# Side-chain requirements of a minibinder against a Maribacter VOC domain protein

The target is a VOC domain-containing protein from Maribacter, or possibly one domain of it: MIAWFEIPVADMERAQKFYKSILDVSITVNNFGEFVMGLFPDKQTVGQANGALVLHEQFVPSLTDGFLVYLACEDAAKVLDKVEKAGGQIIQPKTEIGEGHGFMGILKDTEGNRIAVHSNS

The starting design is a helical minibinder of 71 residues: SQVEALKNAPKFFLKRLKFRLARKAPRAAKQFEKKLNEFLAELPKMESEKEVKALASKYSREMMKIYRAAQ

The target site combines strand residues, including E6, M37, L39 and V54, with loops bearing W4, F32 to F35, and H56 to F59. All structures and effects described here are computational predictions, evaluated at the interface rather than measured. Every substitution is in the binder, and each variant is built from and compared with the best design so far.

## The early turns of helix 1

The first variant combines A9→S and R16→E, and computed binding is essentially unchanged. Neither it nor the starting design can be placed reliably on the target, so the added hydroxyl and reversed charge have no contacts to interpret. The starting design is retained.

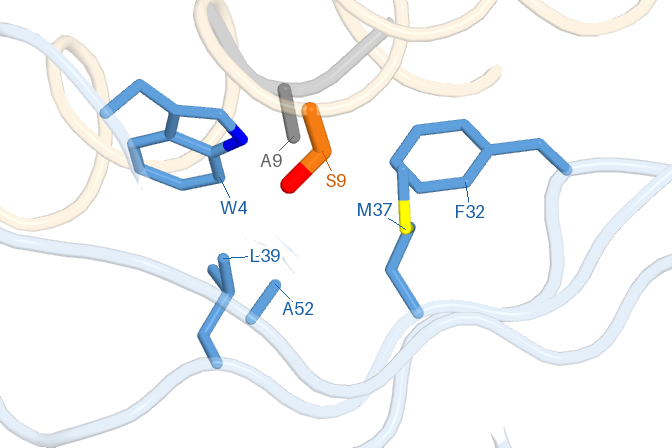
A9→S near target W4, M37 and L39, with the old side chain in gray, the new one in orange and target residues in blue. These views use one predicted model apiece and draw its polar contacts as dashes; the discussion ignores those that don't recur across predictions.

With P10→A, predicted binding is much stronger, and the substitution is carried forward. The binder now adopts a defined position, although A10 only grazes target F32. Proline lacks the amide hydrogen used in helical hydrogen bonding, so the gain probably owes more to the shape of helix 1 than to direct contact.

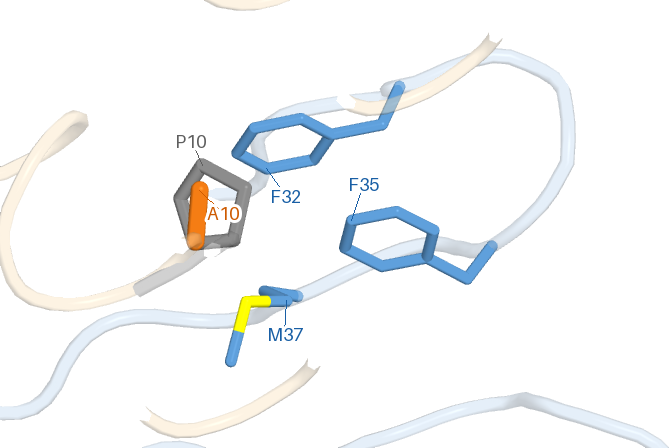
P10→A with target F32, F35 and M37.

## The target-facing side of helix 1

L17→Y sends computed binding sharply down. The leucine rests against target Q58 and F59, whereas the tyrosine variant has no dependable placement. A larger, rigid ring may not fit beside this loop.

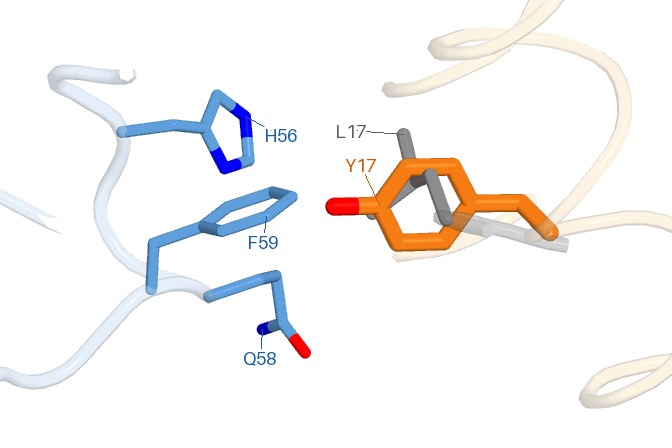
L17→Y beside target H56, Q58 and F59.

Pairing L17→A with A56→G in helix 3 is strongly disfavored by the calculation. Beforehand, L17 meets target Q58 and F59, and A56 lies against target F32 and F35; afterwards, the complex is uncertain. Both substitutions remove nonpolar surface, and glycine can loosen a helix, but their effects cannot be separated.

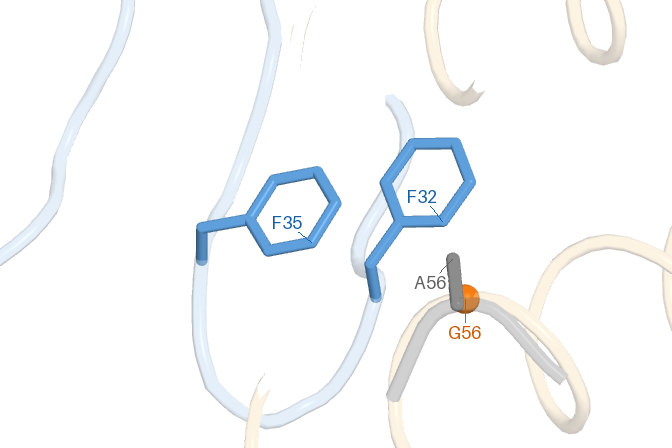
A56→G with target F32 and F35.

A9→P makes predicted binding much weaker. Proline keeps alanine's contacts with target W4 and M37 and also reaches L39, while binder A10 settles against target F32. These added contacts do not explain the loss.

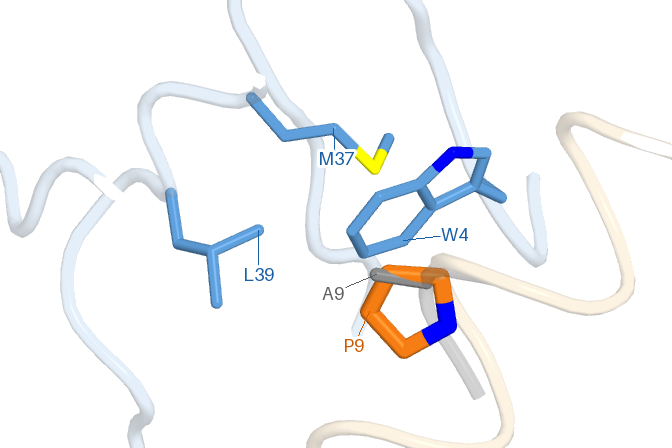
A9→P among target W4, M37 and L39.

Computed binding goes down with L17→I. Isoleucine still meets target Q58 and F59 and adds H56, and binder F12 picks up target A3, so lost contact is not the evident cause. Branching close to the backbone may suit this helical position less well than leucine's shape does.

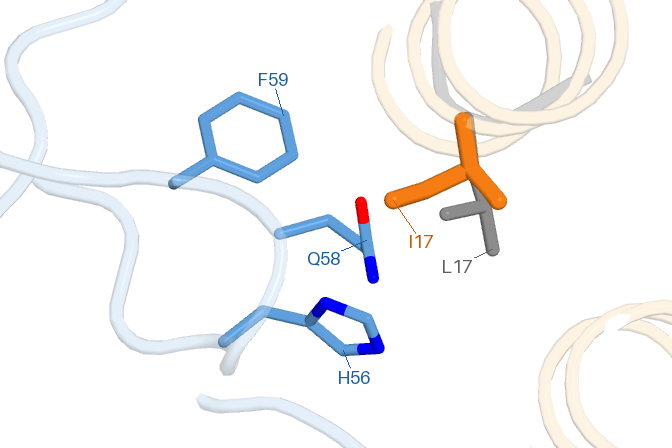
L17→I beside target H56, Q58 and F59.

Together, R16→W and K24→R leave predicted binding about level and are not kept. Tryptophan gives up the salt bridge to target E6 but stays against F59. R24 preserves lysine's hydrogen bond to target Q58 and also bonds to that residue's backbone. Either the salt bridge is dispensable or the new side chains compensate for it.

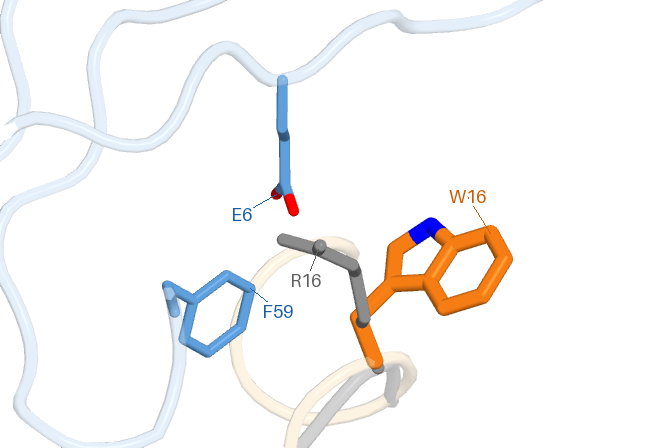
R16→W with target E6 and F59.

The combination of F13→A and L21→F lowers computed binding greatly and leaves no reliable arrangement of the complex. F13 had been nestled among target F35, M37, V54, H56 and F59, while L21 touched Q58. Removing the ring from this largely hydrophobic patch is a plausible cause, although extra bulk at position 21 may contribute.

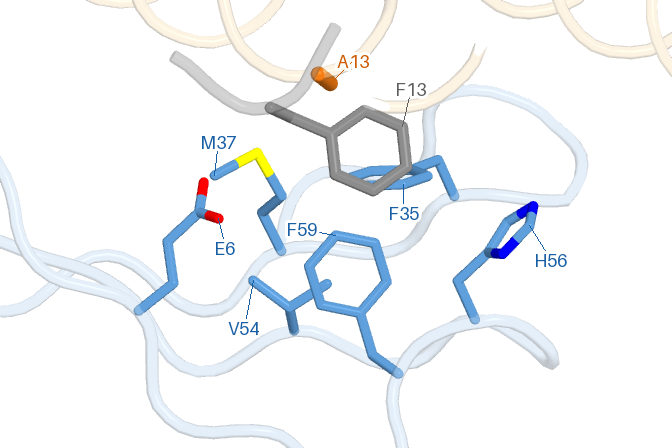
F13→A among target F35, M37, V54, H56 and F59.

F13→V with R16→M is heavily disfavored by the calculation. Valine retains target F35, M37 and F59 and gains a backbone hydrogen bond to E6, but no longer reaches V54 or H56. Methionine replaces the E6 salt bridge with a glancing contact.

The binder also appears to shift: its L14 and L17 meet target F35 and its S60 bonds to the backbone of target F32, while its R20 loses target F59 and its L21 and K24 lose target Q58. This again suggests that F13 helps seat the helix, though neither variant isolates it.

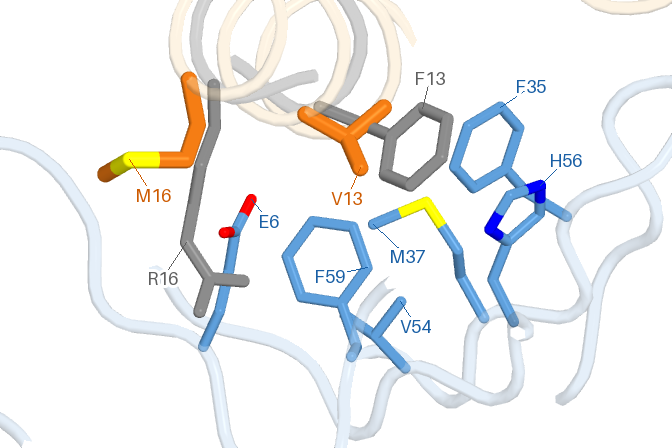
F13→V and R16→M with target E6, F35, M37, V54, H56 and F59.

## Helices 1 and 3 across the loops and strands

With R20→K in helix 1 and S60→V in helix 3, computed binding goes up, and both are carried forward. Lysine stays against target Q58 and F59 but lacks arginine's hydrogen bond to the Q58 backbone. Valine, like serine, contacts target E34 and F35, and binder S57 gains a hydrogen bond to the E34 backbone. A more hydrophobic neighbor may suit the F35 ring, but the credit belongs to the pair.

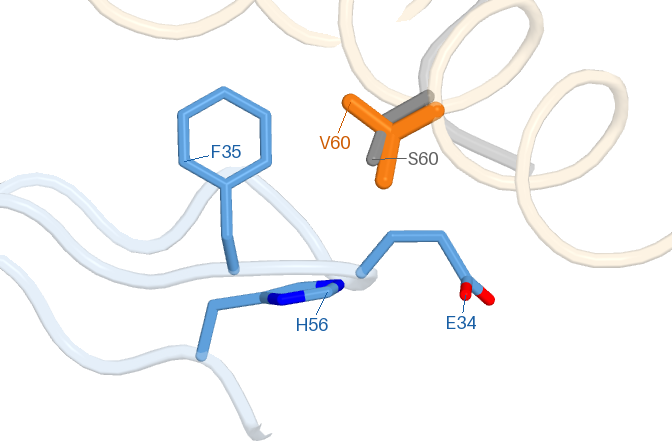
S60→V near target E34, F35 and H56.

A9→Y together with R61→K gives far weaker predicted binding, with no trustworthy placement. A9 had sat against target W4 and M37, where tyrosine may be too large. R61 had lain along target E34 in a salt bridge, whose geometry lysine may not reproduce despite its matching charge. Either change could be responsible.

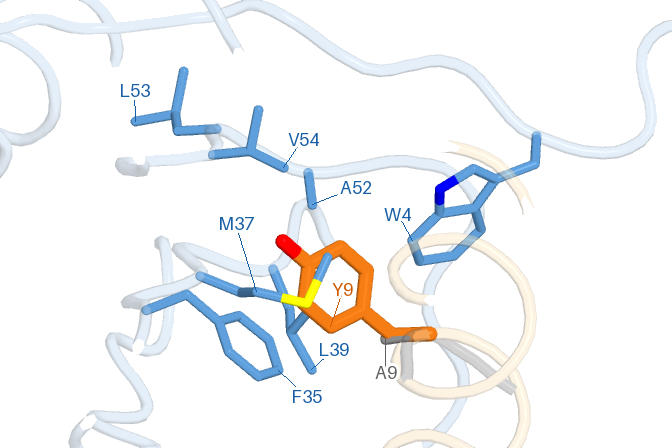
A9→Y, overlaid on the earlier design's pose, with target W4, F35, M37, L39 and V54.

A9→P combined with R16→S is favored by the calculation and becomes the best design so far. Proline again adds target L39 to W4 and M37. Serine trades the salt bridge with target E6 for a hydrogen bond and still touches F59, while binder L6 loses target F32.

The same proline was strongly disfavored earlier despite touching the same residues. Its effect therefore seems to depend on context: the smaller residue at 16, or the K20 and V60 acquired since, may let the helix accommodate it.

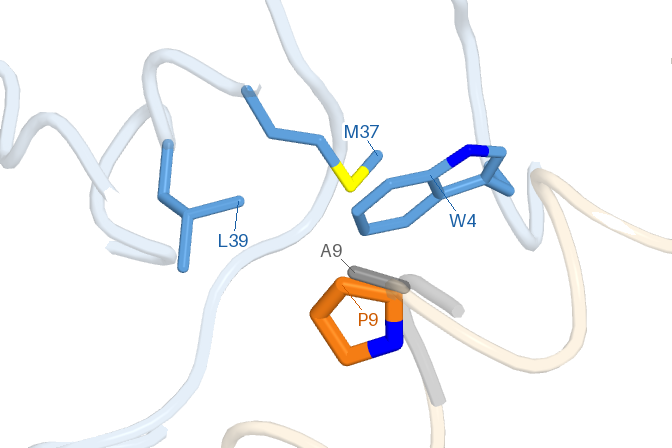
A9→P with target W4, M37 and L39.

## Around the target's Q58 loop

M64→S in helix 3 makes little difference to computed binding, and methionine stays. M64 lies along target H56, E57 and Q58, whereas serine makes no persistent contact. That packing apparently contributes little overall.

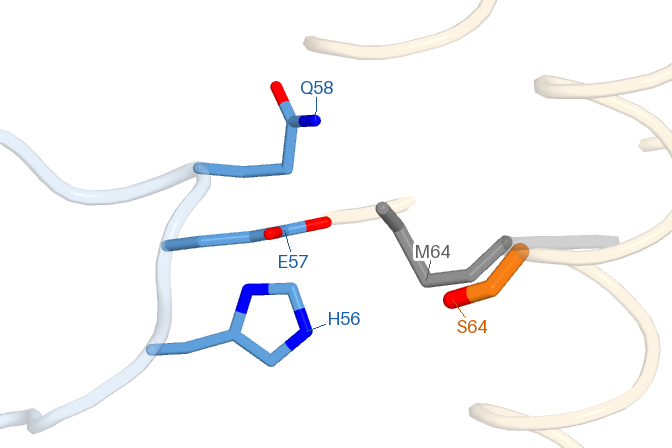
M64→S beside target H56, E57 and Q58.

Predicted binding holds steady with L21→I, which is not adopted. Both isomers touch target Q58, suggesting that position 21 is less sensitive to branching than position 17.

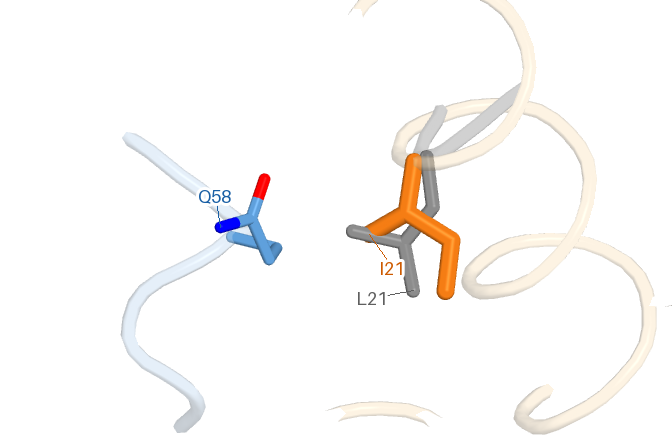
L21→I next to target Q58.

## The outer surface and the rim of the interface

K15→E with F19→A is neither favored nor disfavored by the calculation and is set aside. These helix 1 positions have no lasting contact with the target before or after, which probably explains why reversing a charge and removing a ring matter so little.

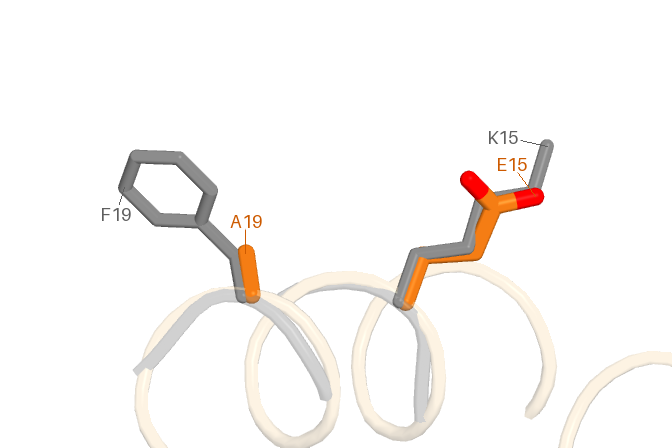
K15→E and F19→A, with no target residue near enough to draw.

When K15→E is paired with E33→R in helix 2, computed binding again stays about the same, and neither is kept. Old and new side chains alike remain free of steady target contact.

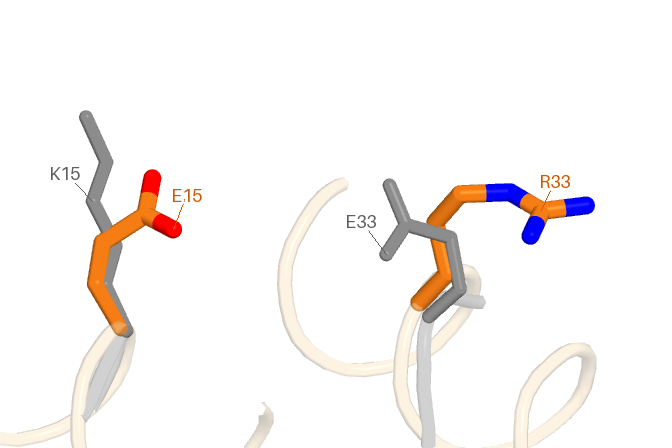
K15→E and E33→R, with no target residue within drawing range.

A5→M in helix 1 and A29→E in helix 2 bring no appreciable change in predicted binding and are not retained. Methionine turns a faint contact with target G47 into fuller packing, while position 29 stays off the interface. Extra contact at this edge seems to offer little.

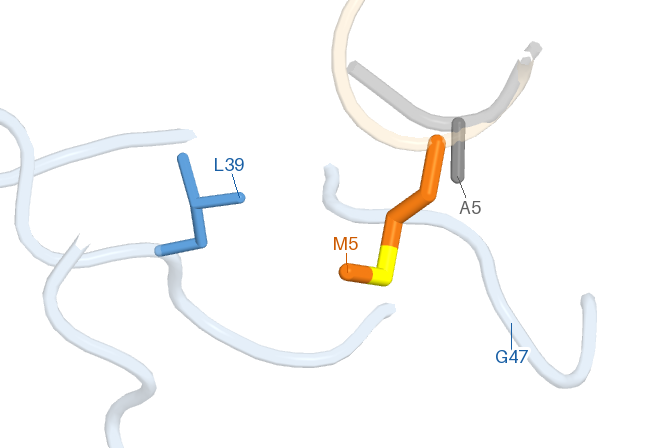
A5→M near target L39 and G47.

With A10→M and M64→L, computed binding goes down steeply, and the binder's position becomes uncertain. A10 had only brushed target F32, and there may be no room for a long side chain there. Since serine was tolerated at 64, position 10 is the likelier cause, but a branched leucine could also fit poorly where M64 meets target H56, E57 and Q58.

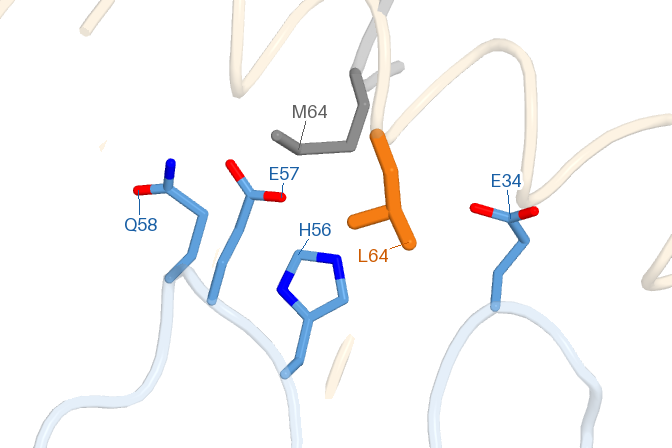
M64→L, overlaid on the earlier design's pose, with target E34, H56, E57 and Q58.

## The interface as a whole

The best design overall carries A9→P, P10→A, R16→S, R20→K and S60→V. Its interface is modelled with confidence, and its predicted binding is much stronger than that of the starting design.

Its sequence is: SQVEALKNPAKFFLKSLKFKLARKAPRAAKQFEKKLNEFLAELPKMESEKEVKALASKYVREMMKIYRAAQ

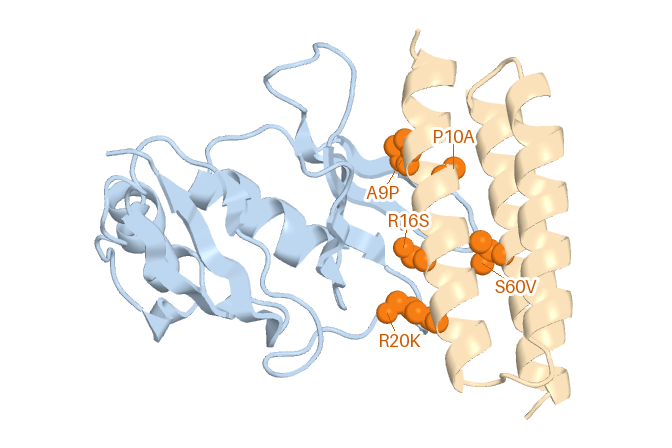
The final complex, with the target in pale blue, the binder in pale orange and side chains that differ from the start as orange spheres.

The predictions favor a hydrophobic face on helix 1, with phenylalanine at 13 spanning target F35, M37, V54, H56 and F59, and leucine at 17 against target Q58 and F59. Polar side chains flank this face: S16 hydrogen-bonds to target E6, where a salt bridge is not required, and K20 and K24 engage target Q58. On helix 3, the favored design sets compact nonpolar A56 and V60 against the target's F32 to F35 loop, with binder S57 bonding to its backbone and R61 pairing with target E34, although none of these is tested alone.

The calculations prefer alanine to proline at 10, and favor proline at 9 only alongside S16, K20 and V60. They argue against tyrosine or isoleucine at 17 and, on the less direct evidence of paired substitutions, against shrinking 13, 17 or 56 or placing bulky residues at 9 or 10. Changes away from the interface have little computed effect, and added contacts alone do not ensure stronger predicted binding.